The target was a bacterial 2Fe-2S ferredoxin: MTIRLRAHHLLCLLTYVGKGYSPAFTANYDVIAGRLAAGEDILVVGGPDDICAPMLGDAEPHCLCESVRERDRLAADDVAALLGRPITPGVSLKLRNADLHRMRAAFSSGQVRAACVGCEWNTLCNEIAGSGYRGARFCSVAENCGDLHPAGKI

The starting design was a 90-residue minibinder: SMNFSRLSPEERREMAEMMRLMAEVDPELAERMLRAARERNFREFWRVYDELSRKLKEKKGMSEREINAMFFRLMILMKKAFGGKPFFYQ

A model of the two together, with the target as the first chain:
């Protein structure tokens, strides 16, 4: 299975603690976080993604705003520089635990947070990163059959 | 490196207006933010960002929404001045 993610959600995943726009949004996000932890691949997309899905019925969906597209561009450039590969719509990405470790370290320092400038969630994300990601619902990825670390502990 | 000729004349005027607003509340912090951006010093950038946000709220009575919109626009223009490249990478 492949999960469709826009670029700035690669960063939002790191600090997701079950808070969001609505109960439907967080229920879906929890499902997506569990699928990622089980090792599903990511397809990078340029607009509304699988996390956005519950919001697409709204009269003015946030995920279609041009400002959100600009946040995607900022995030894509930061993550691409960090991981040493392009992060553009159409790219397939498999996150490994080493990638997550690097992303969380860079996020904690502020190095990959250009997309967070002016974000309403910035203070919350600072607090979560400063706590060592306490309460994060996406912690690790199942990488192979020799890895006995359970994906369900997210 | 940061090059403001990558910005249109209108975009340069926007940048200048935002810099003037920041300088009205703290000219030294405004200069530190610009220097941190030029040097890609993201730790200093984030420290100054936090202090300027607080002062804009306290001294200008700006709402969180207004402050957030201003800084987001500033980030977009700064990234363009870097030629669209990653702003904070090492």
């Amino acid at each position: 299975m492949t999960i469709r993610l826009r670029a700035h959600h690669l960063l939002c995943l790191l600090t997701y603690v079950g808070k969001g726009y609505s109960p439907a949004f967080t229920a879906n996000y929890d499902v997506i976080a569990g699928r990622l932890a089980a090792g599903e691949d990511i397809l990078v997309v340029g607009g509304p993604d699988d996390i956005c899905a519950p919001m697409l019925g709204d009269a003015e969906p946030h995920c279609l705003c041009e400002s959100v597209r600009e946040r995607d561009r900022l995030a894509a450039d930061d993550v691409a520089a960090l991981l040493g590969r392009p992060i553009t719509p159409g790219v397939s990405l498999k996150l490994r635990n080493a990638d997550l470790h690097r992303m969380r370290a860079a996020f904690s320092s502020g190095q990959v947070r250009a997309a967070c400038v002016g974000c309403e969630w910035n203070t919350l994300c600072n607090e979560i990163a400063g706590s060592g990601y306490r309460g994060a619902r996406f912690c690790s990825v199942a990488e192979n059959c020799g890895d006995l670390h359970p994906a369900g502990k997210i | 490196s940061m090059n403001f000729s990558r910005l249109s004349p209108e975009e340069r005027r926007e940048m200048a207006e935002m810099m003037r607003l920041m300088a009205e509340v703290d000219p030294e912090l405004a200069e530190r933010m610009l220097r941190a951006a030029r040097e890609r010093n993201f730790r200093e950038f984030w420290r100054v960002y936090d202090e300027l946000s607080r002062k804009l709220k306290e001294k200008k009575g700006m709402s969180e929404r207004e402050i957030n919109a201003m800084f987001f626009r500033l980030m977009i223009l700064m990234k363009k001045a870097f030629g669209g490249k990653p702003f904070f990478y090492q």

The site comprised a helical stretch of the target from S67 to A81 and a segment of helix and loop from S108 to N126. Binder helix 3 lay against the latter through F42, F45, W46 and Y49, while helix 4 and the loop after it spanned both parts. All structures and outcomes here came from a structure prediction model rather than measurement, and real binding may differ. Each design was made from, and compared with, the best so far, called the reference.

## Design 1: R43Y, F88Y

Binder R43 grazed target S109, and F88, in the binder's last loop, rested on target Q111. Replacing both with tyrosine sharply decreased predicted affinity. No reliable pose emerged. The added hydroxyl at 88 may have been hard to accommodate, but its effect could not be separated from that of R43Y.

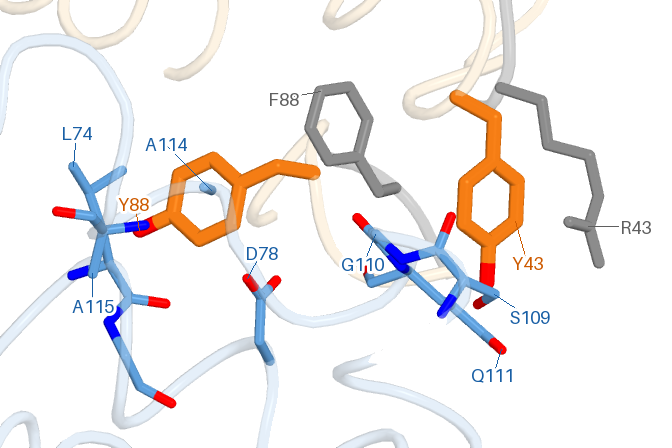
R43Y and F88Y overlaid on the reference pose, with old side chains gray, new ones orange and target residues, including S109 and Q111, blue. Here and below, any dashes link polar atoms that lie close in one sampled model; the text follows the consensus of the predictions, so the two can differ.

## Design 2: M75W

M75, on binder helix 4, lay against target L74, A114 and V117. With tryptophan there, predicted affinity decreased greatly, and the binder could not be placed with confidence. The rigid indole was probably too large for a nonpolar patch to which flexible methionine could conform.

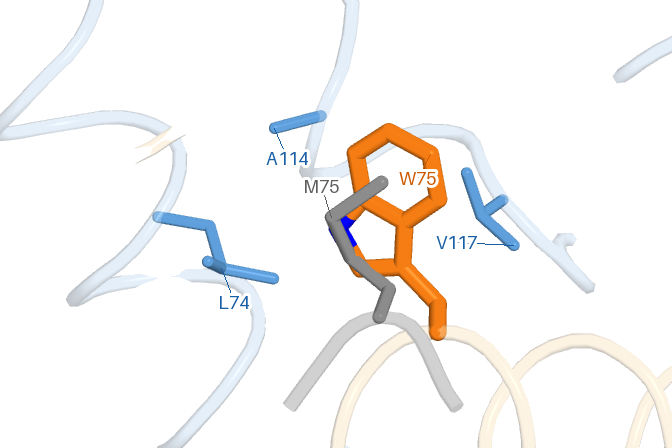
M75W beside target L74, A114 and V117.

## Design 3: F42Y, Y89S

Binder F42 covered target S109, G110 and Q111, and Y89 leaned on target A81. Predicted affinity increased, and this design became the reference.

Y42 kept the same partners, while S89 only brushed A81. Binder F88 gained target R113, and binder I76 lost target L74. A hydroxyl may have suited the polar surroundings of position 42, but no new hydrogen bond appeared, and neither substitution could be credited alone.

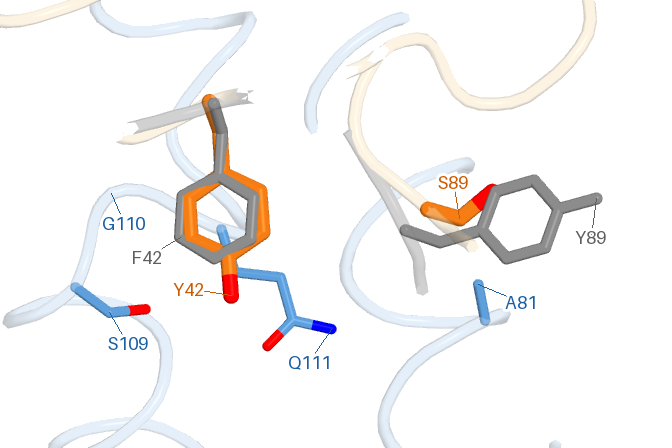
F42Y and Y89S with target A81, S109, G110 and Q111.

## Design 4: P9E

P9, in binder helix 1, had no lasting contact with the target. Glutamate left predicted affinity essentially unchanged and was not kept. E9 also stayed clear of the target, which likely explained the indifference, although binder I76 and K79 gained packing on target L74 and D77, respectively.

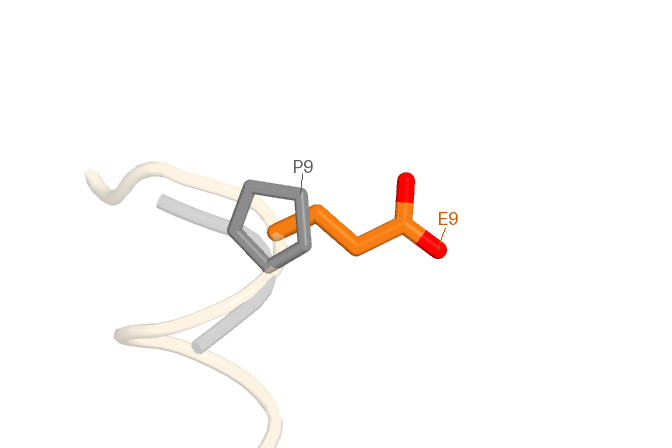
P9E, with no target residue near enough to show.

## Design 5: F45W, F72W, I76R, F88Q

All four binder positions lay at the interface: F45 on target V117, F72 on target S67, E70 and R71, I76 on E70, and F88 on target Q111, R113 and A114. A large decrease in predicted affinity followed. Without a dependable pose the cause stayed open, though crowding by two tryptophans and loss of the ring at 88 were both plausible.

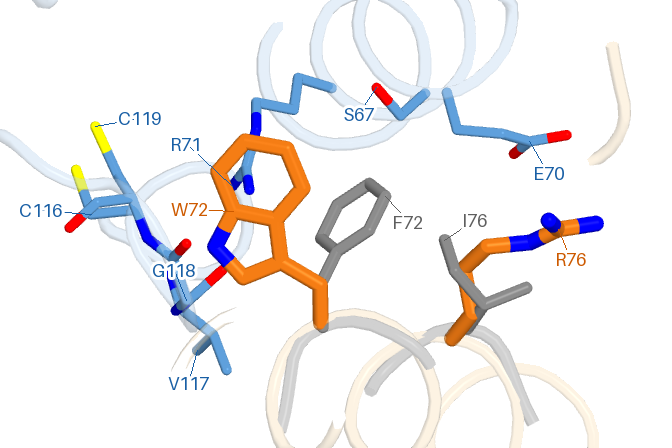
F72W and I76R overlaid on the reference pose near target S67, E70, R71 and V117.

## Design 6: F72I, K79L

On binder helix 4, F72 lay across target S67, E70 and R71, while K79 touched target L74 and formed a salt bridge with target D77. The pair decreased predicted affinity steeply and left the pose uncertain. Removing a broad ring and a charge together may have loosened the hold on the target helix.

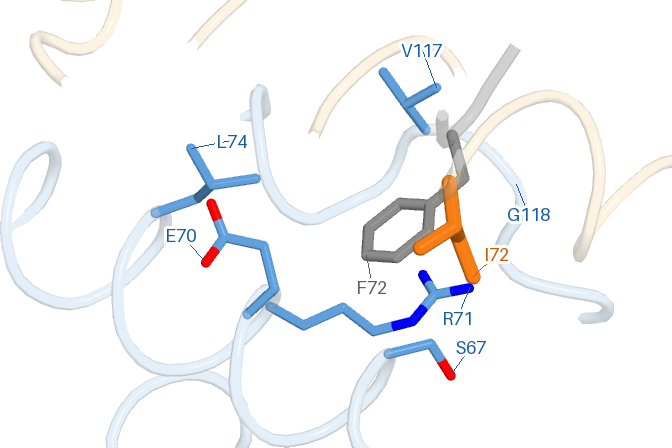
F72I among target S67, E70, R71 and L74.

## Design 7: K79L

This design changed only binder K79, the partner of target L74 and D77. Predicted affinity decreased. Leucine still reached L74 but could not pair with D77, suggesting that the lysine's charge mattered. The larger loss in design 6 implied that F72I had done further harm.

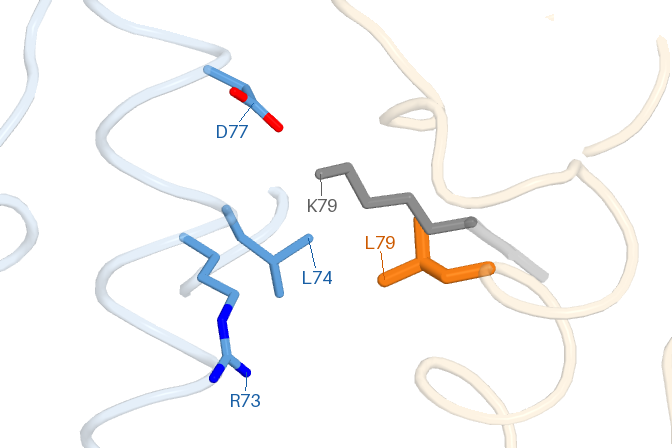
K79L beside target R73, L74 and D77.

## Design 8: R43G, M75I

Binder R43 had only a glancing contact with target S109, whereas M75 bridged target L74, A114 and V117. The result was a decrease in predicted affinity.

G43 made no stable contact, I75 retained only V117, and binder F45 lost its contact with V117. The shorter reach of isoleucine may have been costly in this pose, or glycine may have destabilized helix 3.

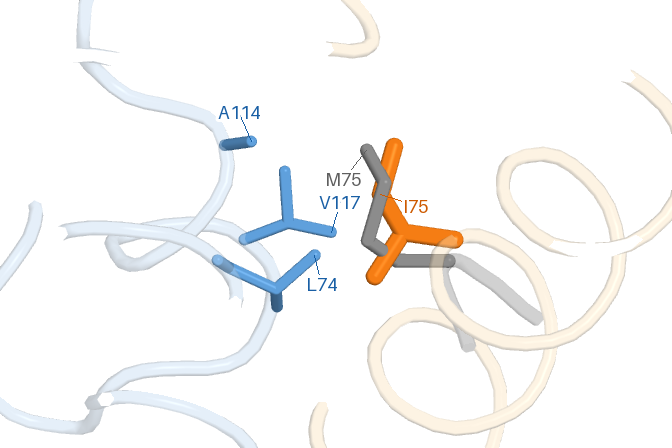
M75I with target L74, A114 and V117.

## Design 9: N68L, M75W, K79V, F88L

Binder N68 sat against target G118, M75 on the nonpolar patch, K79 by target L74 and D77, and F88 on target Q111, R113 and A114. Predicted affinity decreased sharply, with no trustworthy pose to inspect. M75W had been enough for such a loss in design 2, and removing the charge at 79 probably added to it.

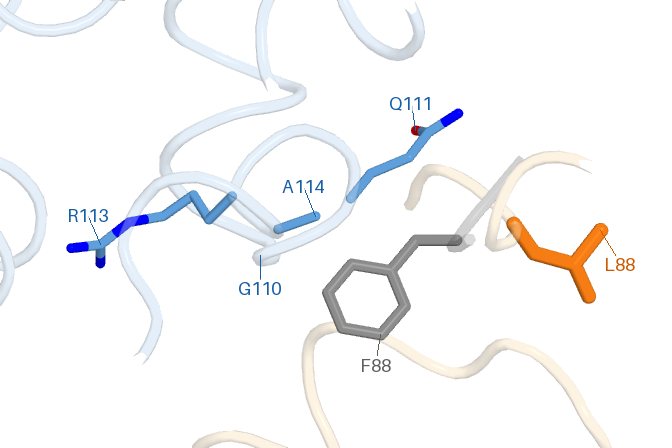
F88L overlaid on the reference pose near target G110, Q111, R113 and A114.

## Design 10: M15F, W46Y

Binder M15 lay outside the interface. W46, on helix 3, hydrogen-bonded to the backbone of target G110 and pressed against target G110, R113, C116 and V117. These substitutions decreased predicted affinity.

F15 remained out of contact, while Y46 moved to target N122 and N126 and hydrogen-bonded to target T123. Binder Y42 exchanged target S109 and Q111 for hydrogen bonds to R113 and N122, and binder Y49 lost its bond to the target G118 backbone. These mixed changes did not clearly explain the result, though a rigid ring may have fitted poorly near N122.

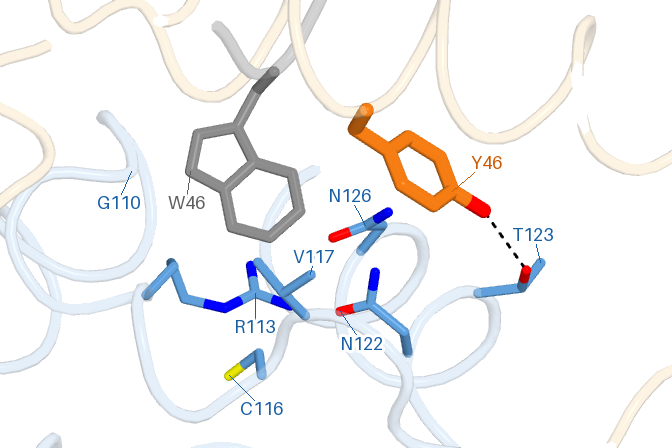
W46Y with target G110, R113, V117, N122, T123 and N126.

## Design 11: Y42H, F71W, F87M, F88H

Binder Y42 covered target S109 to Q111, and F88 met target Q111, R113 and A114. Binder F71 only skimmed target V117, as F87 did target D78 and A114. Predicted affinity decreased for the combination.

H42 lost S109, W71 remained marginal, and neither M87 nor H88 held a contact. Binder W46 also lost its bond to target G110, and binder M75 lost target L74 and A114. Release of the binder's loop was one plausible cause among several.

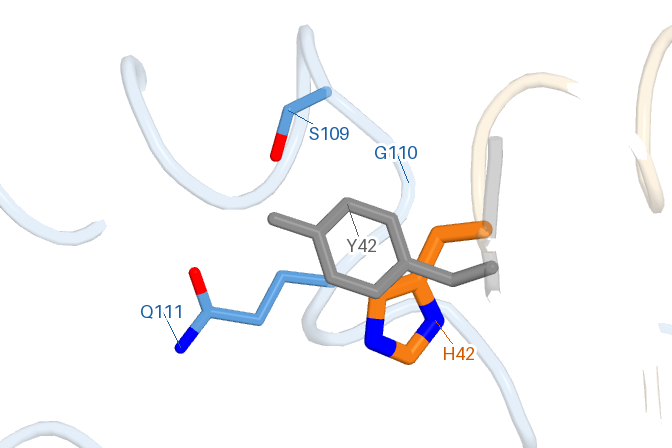
Y42H against target S109, G110 and Q111.

## Design 12: M75L, F88Q

Binder M75 and F88 shared target A114, with the methionine also on target L74 and V117 and the ring on target Q111 and R113. Changing both brought a large decrease in predicted affinity. No convincing pose was found. A branched side chain at 75 and a polar one at 88 may have disrupted the packing around A114.

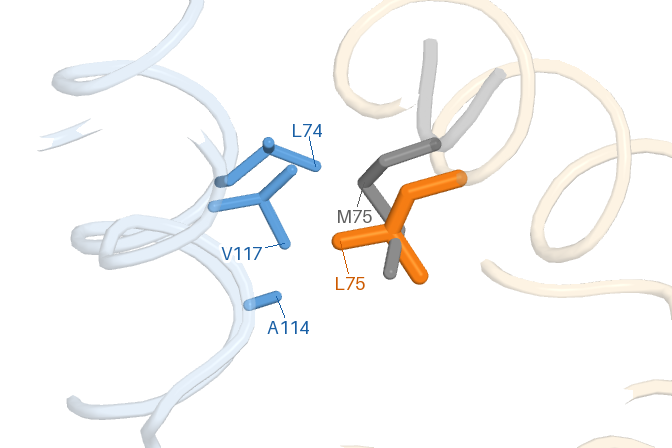
M75L near target L74, A114 and V117.

## Design 13: Y42R

The ring of binder Y42 lay along target S109, G110 and Q111. With arginine in its place, predicted affinity decreased. R42 kept those partners and hydrogen-bonded to the side chain and backbone of S109, but binder W46 lost both its bond to G110 and its packing there. The new bonds apparently did not make up for the missing ring or the disturbed neighbor.

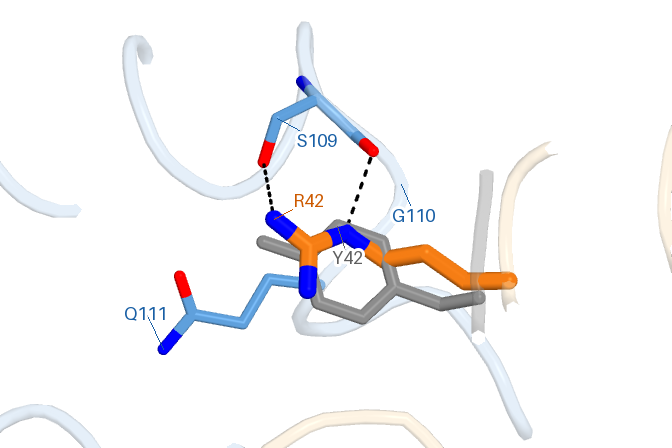
Y42R beside target S109, G110 and Q111.

## Design 14: W46Q

Binder W46 was bonded to the target G110 backbone and also contacted target R113, C116 and V117. Glutamine increased predicted affinity, making this the new reference.

The pose shifted, and Q46 hydrogen-bonded to target N122 and the backbone of target G118, a backbone partner that binder Y49 lost. Binder Y42 left target S109 and Q111 for R113 and C116, forming a hydrogen bond to R113. A slim, flexible amide that both donates and accepts hydrogen bonds probably suited this polar spot better than either tryptophan or tyrosine.

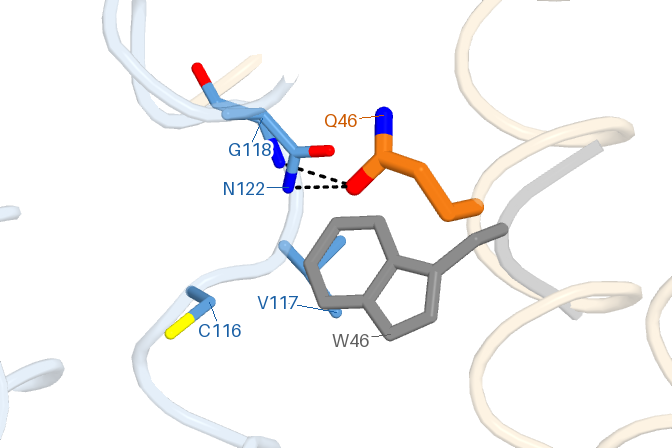
W46Q, with the old binder overlaid on the new pose, near target C116, V117, G118 and N122.

## Design 15: F4L, R43H, D50Q, M75V

Binder F4 and D50 had no persistent target contacts. In the shifted pose, binder R43 touched target N126 and lay close to the like-charged target R113, while M75 rested on target A114 and V117. Predicted affinity increased, and all four substitutions passed into the reference.

H43 hydrogen-bonded to the target S108 backbone, V75 touched only V117, and L4 and Q50 stayed off the target. Binder Y42 gained a bond to N126, and binder N68 and F72 picked up target G118 and S67, respectively. In exchange, Y42 lost target C116 and V117, and binder Q46 lost its bond to G118. Relief of repulsion at 43 was a plausible reason for the gain, but no design isolated it.

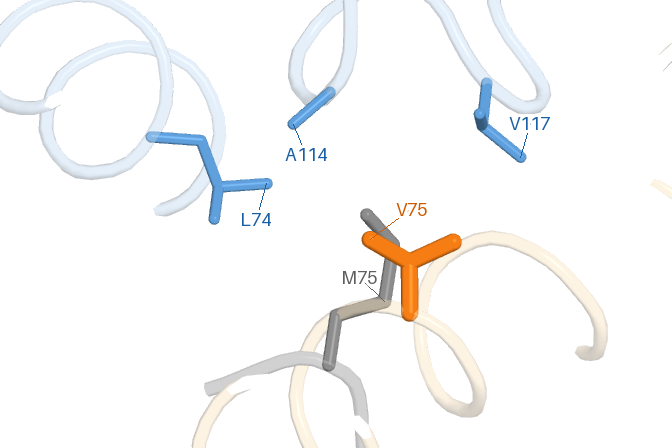
M75V with target L74, A114 and V117.

## Design 16: Y42A, Q46T, F72W, F88D

Binder Y42 hydrogen-bonded to target R113, N122 and N126, and Q46 also bonded to N122. Binder F72 lay on the target helix from S67 to L74, and F88 on target Q111, R113, A114 and V117. Predicted affinity decreased greatly, and the pose was unresolved. Alanine could not make the tyrosine's bonds, and aspartate likely suited the partly nonpolar surface poorly, but the individual costs were unknown.

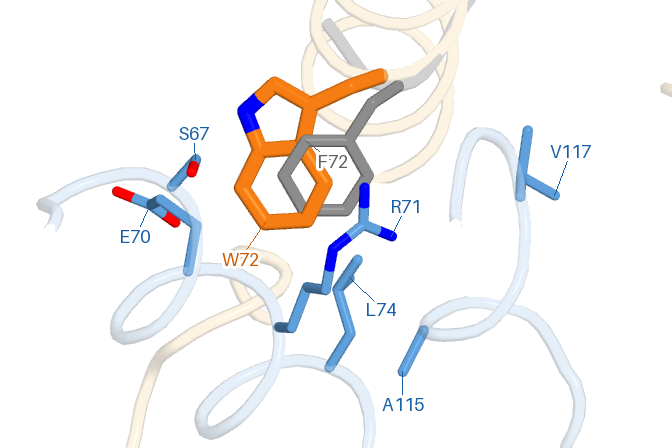
F72W overlaid on the reference pose near target S67, E70, R71 and L74.

## Design 17: F72S, K79L

Binder F72 spanned target S67, E70, R71 and L74, and K79 touched L74 while pairing with target D77. There was a steep decrease in predicted affinity.

S72 instead hydrogen-bonded to the target V117 backbone, and L79 scarcely reached L74 and D77. Binder N68 gained a bond to the target G118 backbone and binder P86 met target A81, but these apparently could not replace the ring and salt bridge on the target helix.

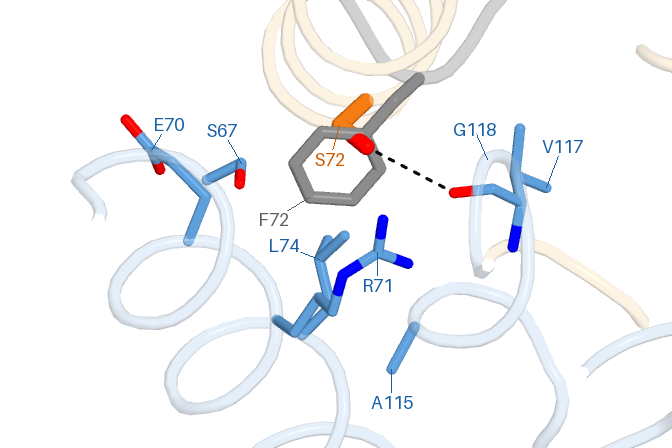
F72S with target S67, E70, R71, L74 and V117.

## The final design

Design 15 was the best overall: SMNLSRLSPEERREMAEMMRLMAEVDPELAERMLRAARERNYHEFQRVYQELSRKLKEKKGMSEREINAMFFRLVILMKKAFGGKPFFSQ

It carried F4L, F42Y, R43H, W46Q, D50Q, M75V and Y89S. Its interface was modelled with confidence, and predicted affinity had increased greatly over the start.

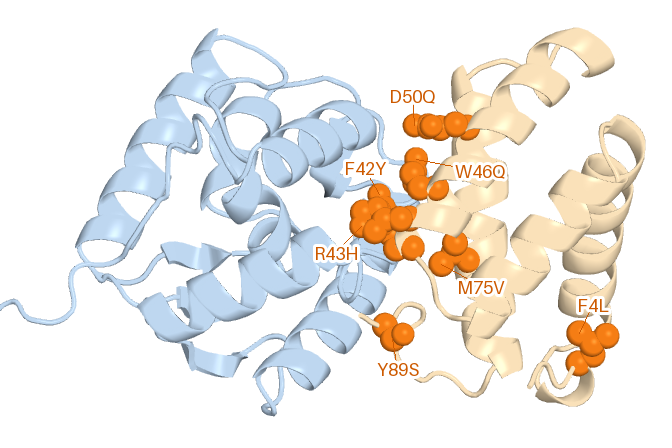
The final complex, with the target pale blue, the binder pale orange and side chains that differ from the start as orange spheres.

## What the predictions favored

Against the target helix from S67 to D77, the predictions favored phenylalanine at binder position 72 and a lysine at 79 to pair with D77. Around target A114 and V117, they favored nonpolar packing from binder F45, F88 and a modest side chain at 75, either methionine or, in the shifted pose, valine. Every design replacing F72 or F88 had lower predicted affinity, although each included other substitutions.

Near target R113, N122 and N126, they favored hydrogen-bonding side chains on binder helix 3: tyrosine at 42, glutamine at 46 and, less certainly, histidine at 43, which reached target S108. Only Q46 was shown to help on its own.

The changes most clearly disfavored in the binder were tryptophan at 75, arginine at 42 and loss of the charge at 79. A positive charge beside target R113 also looked worth avoiding.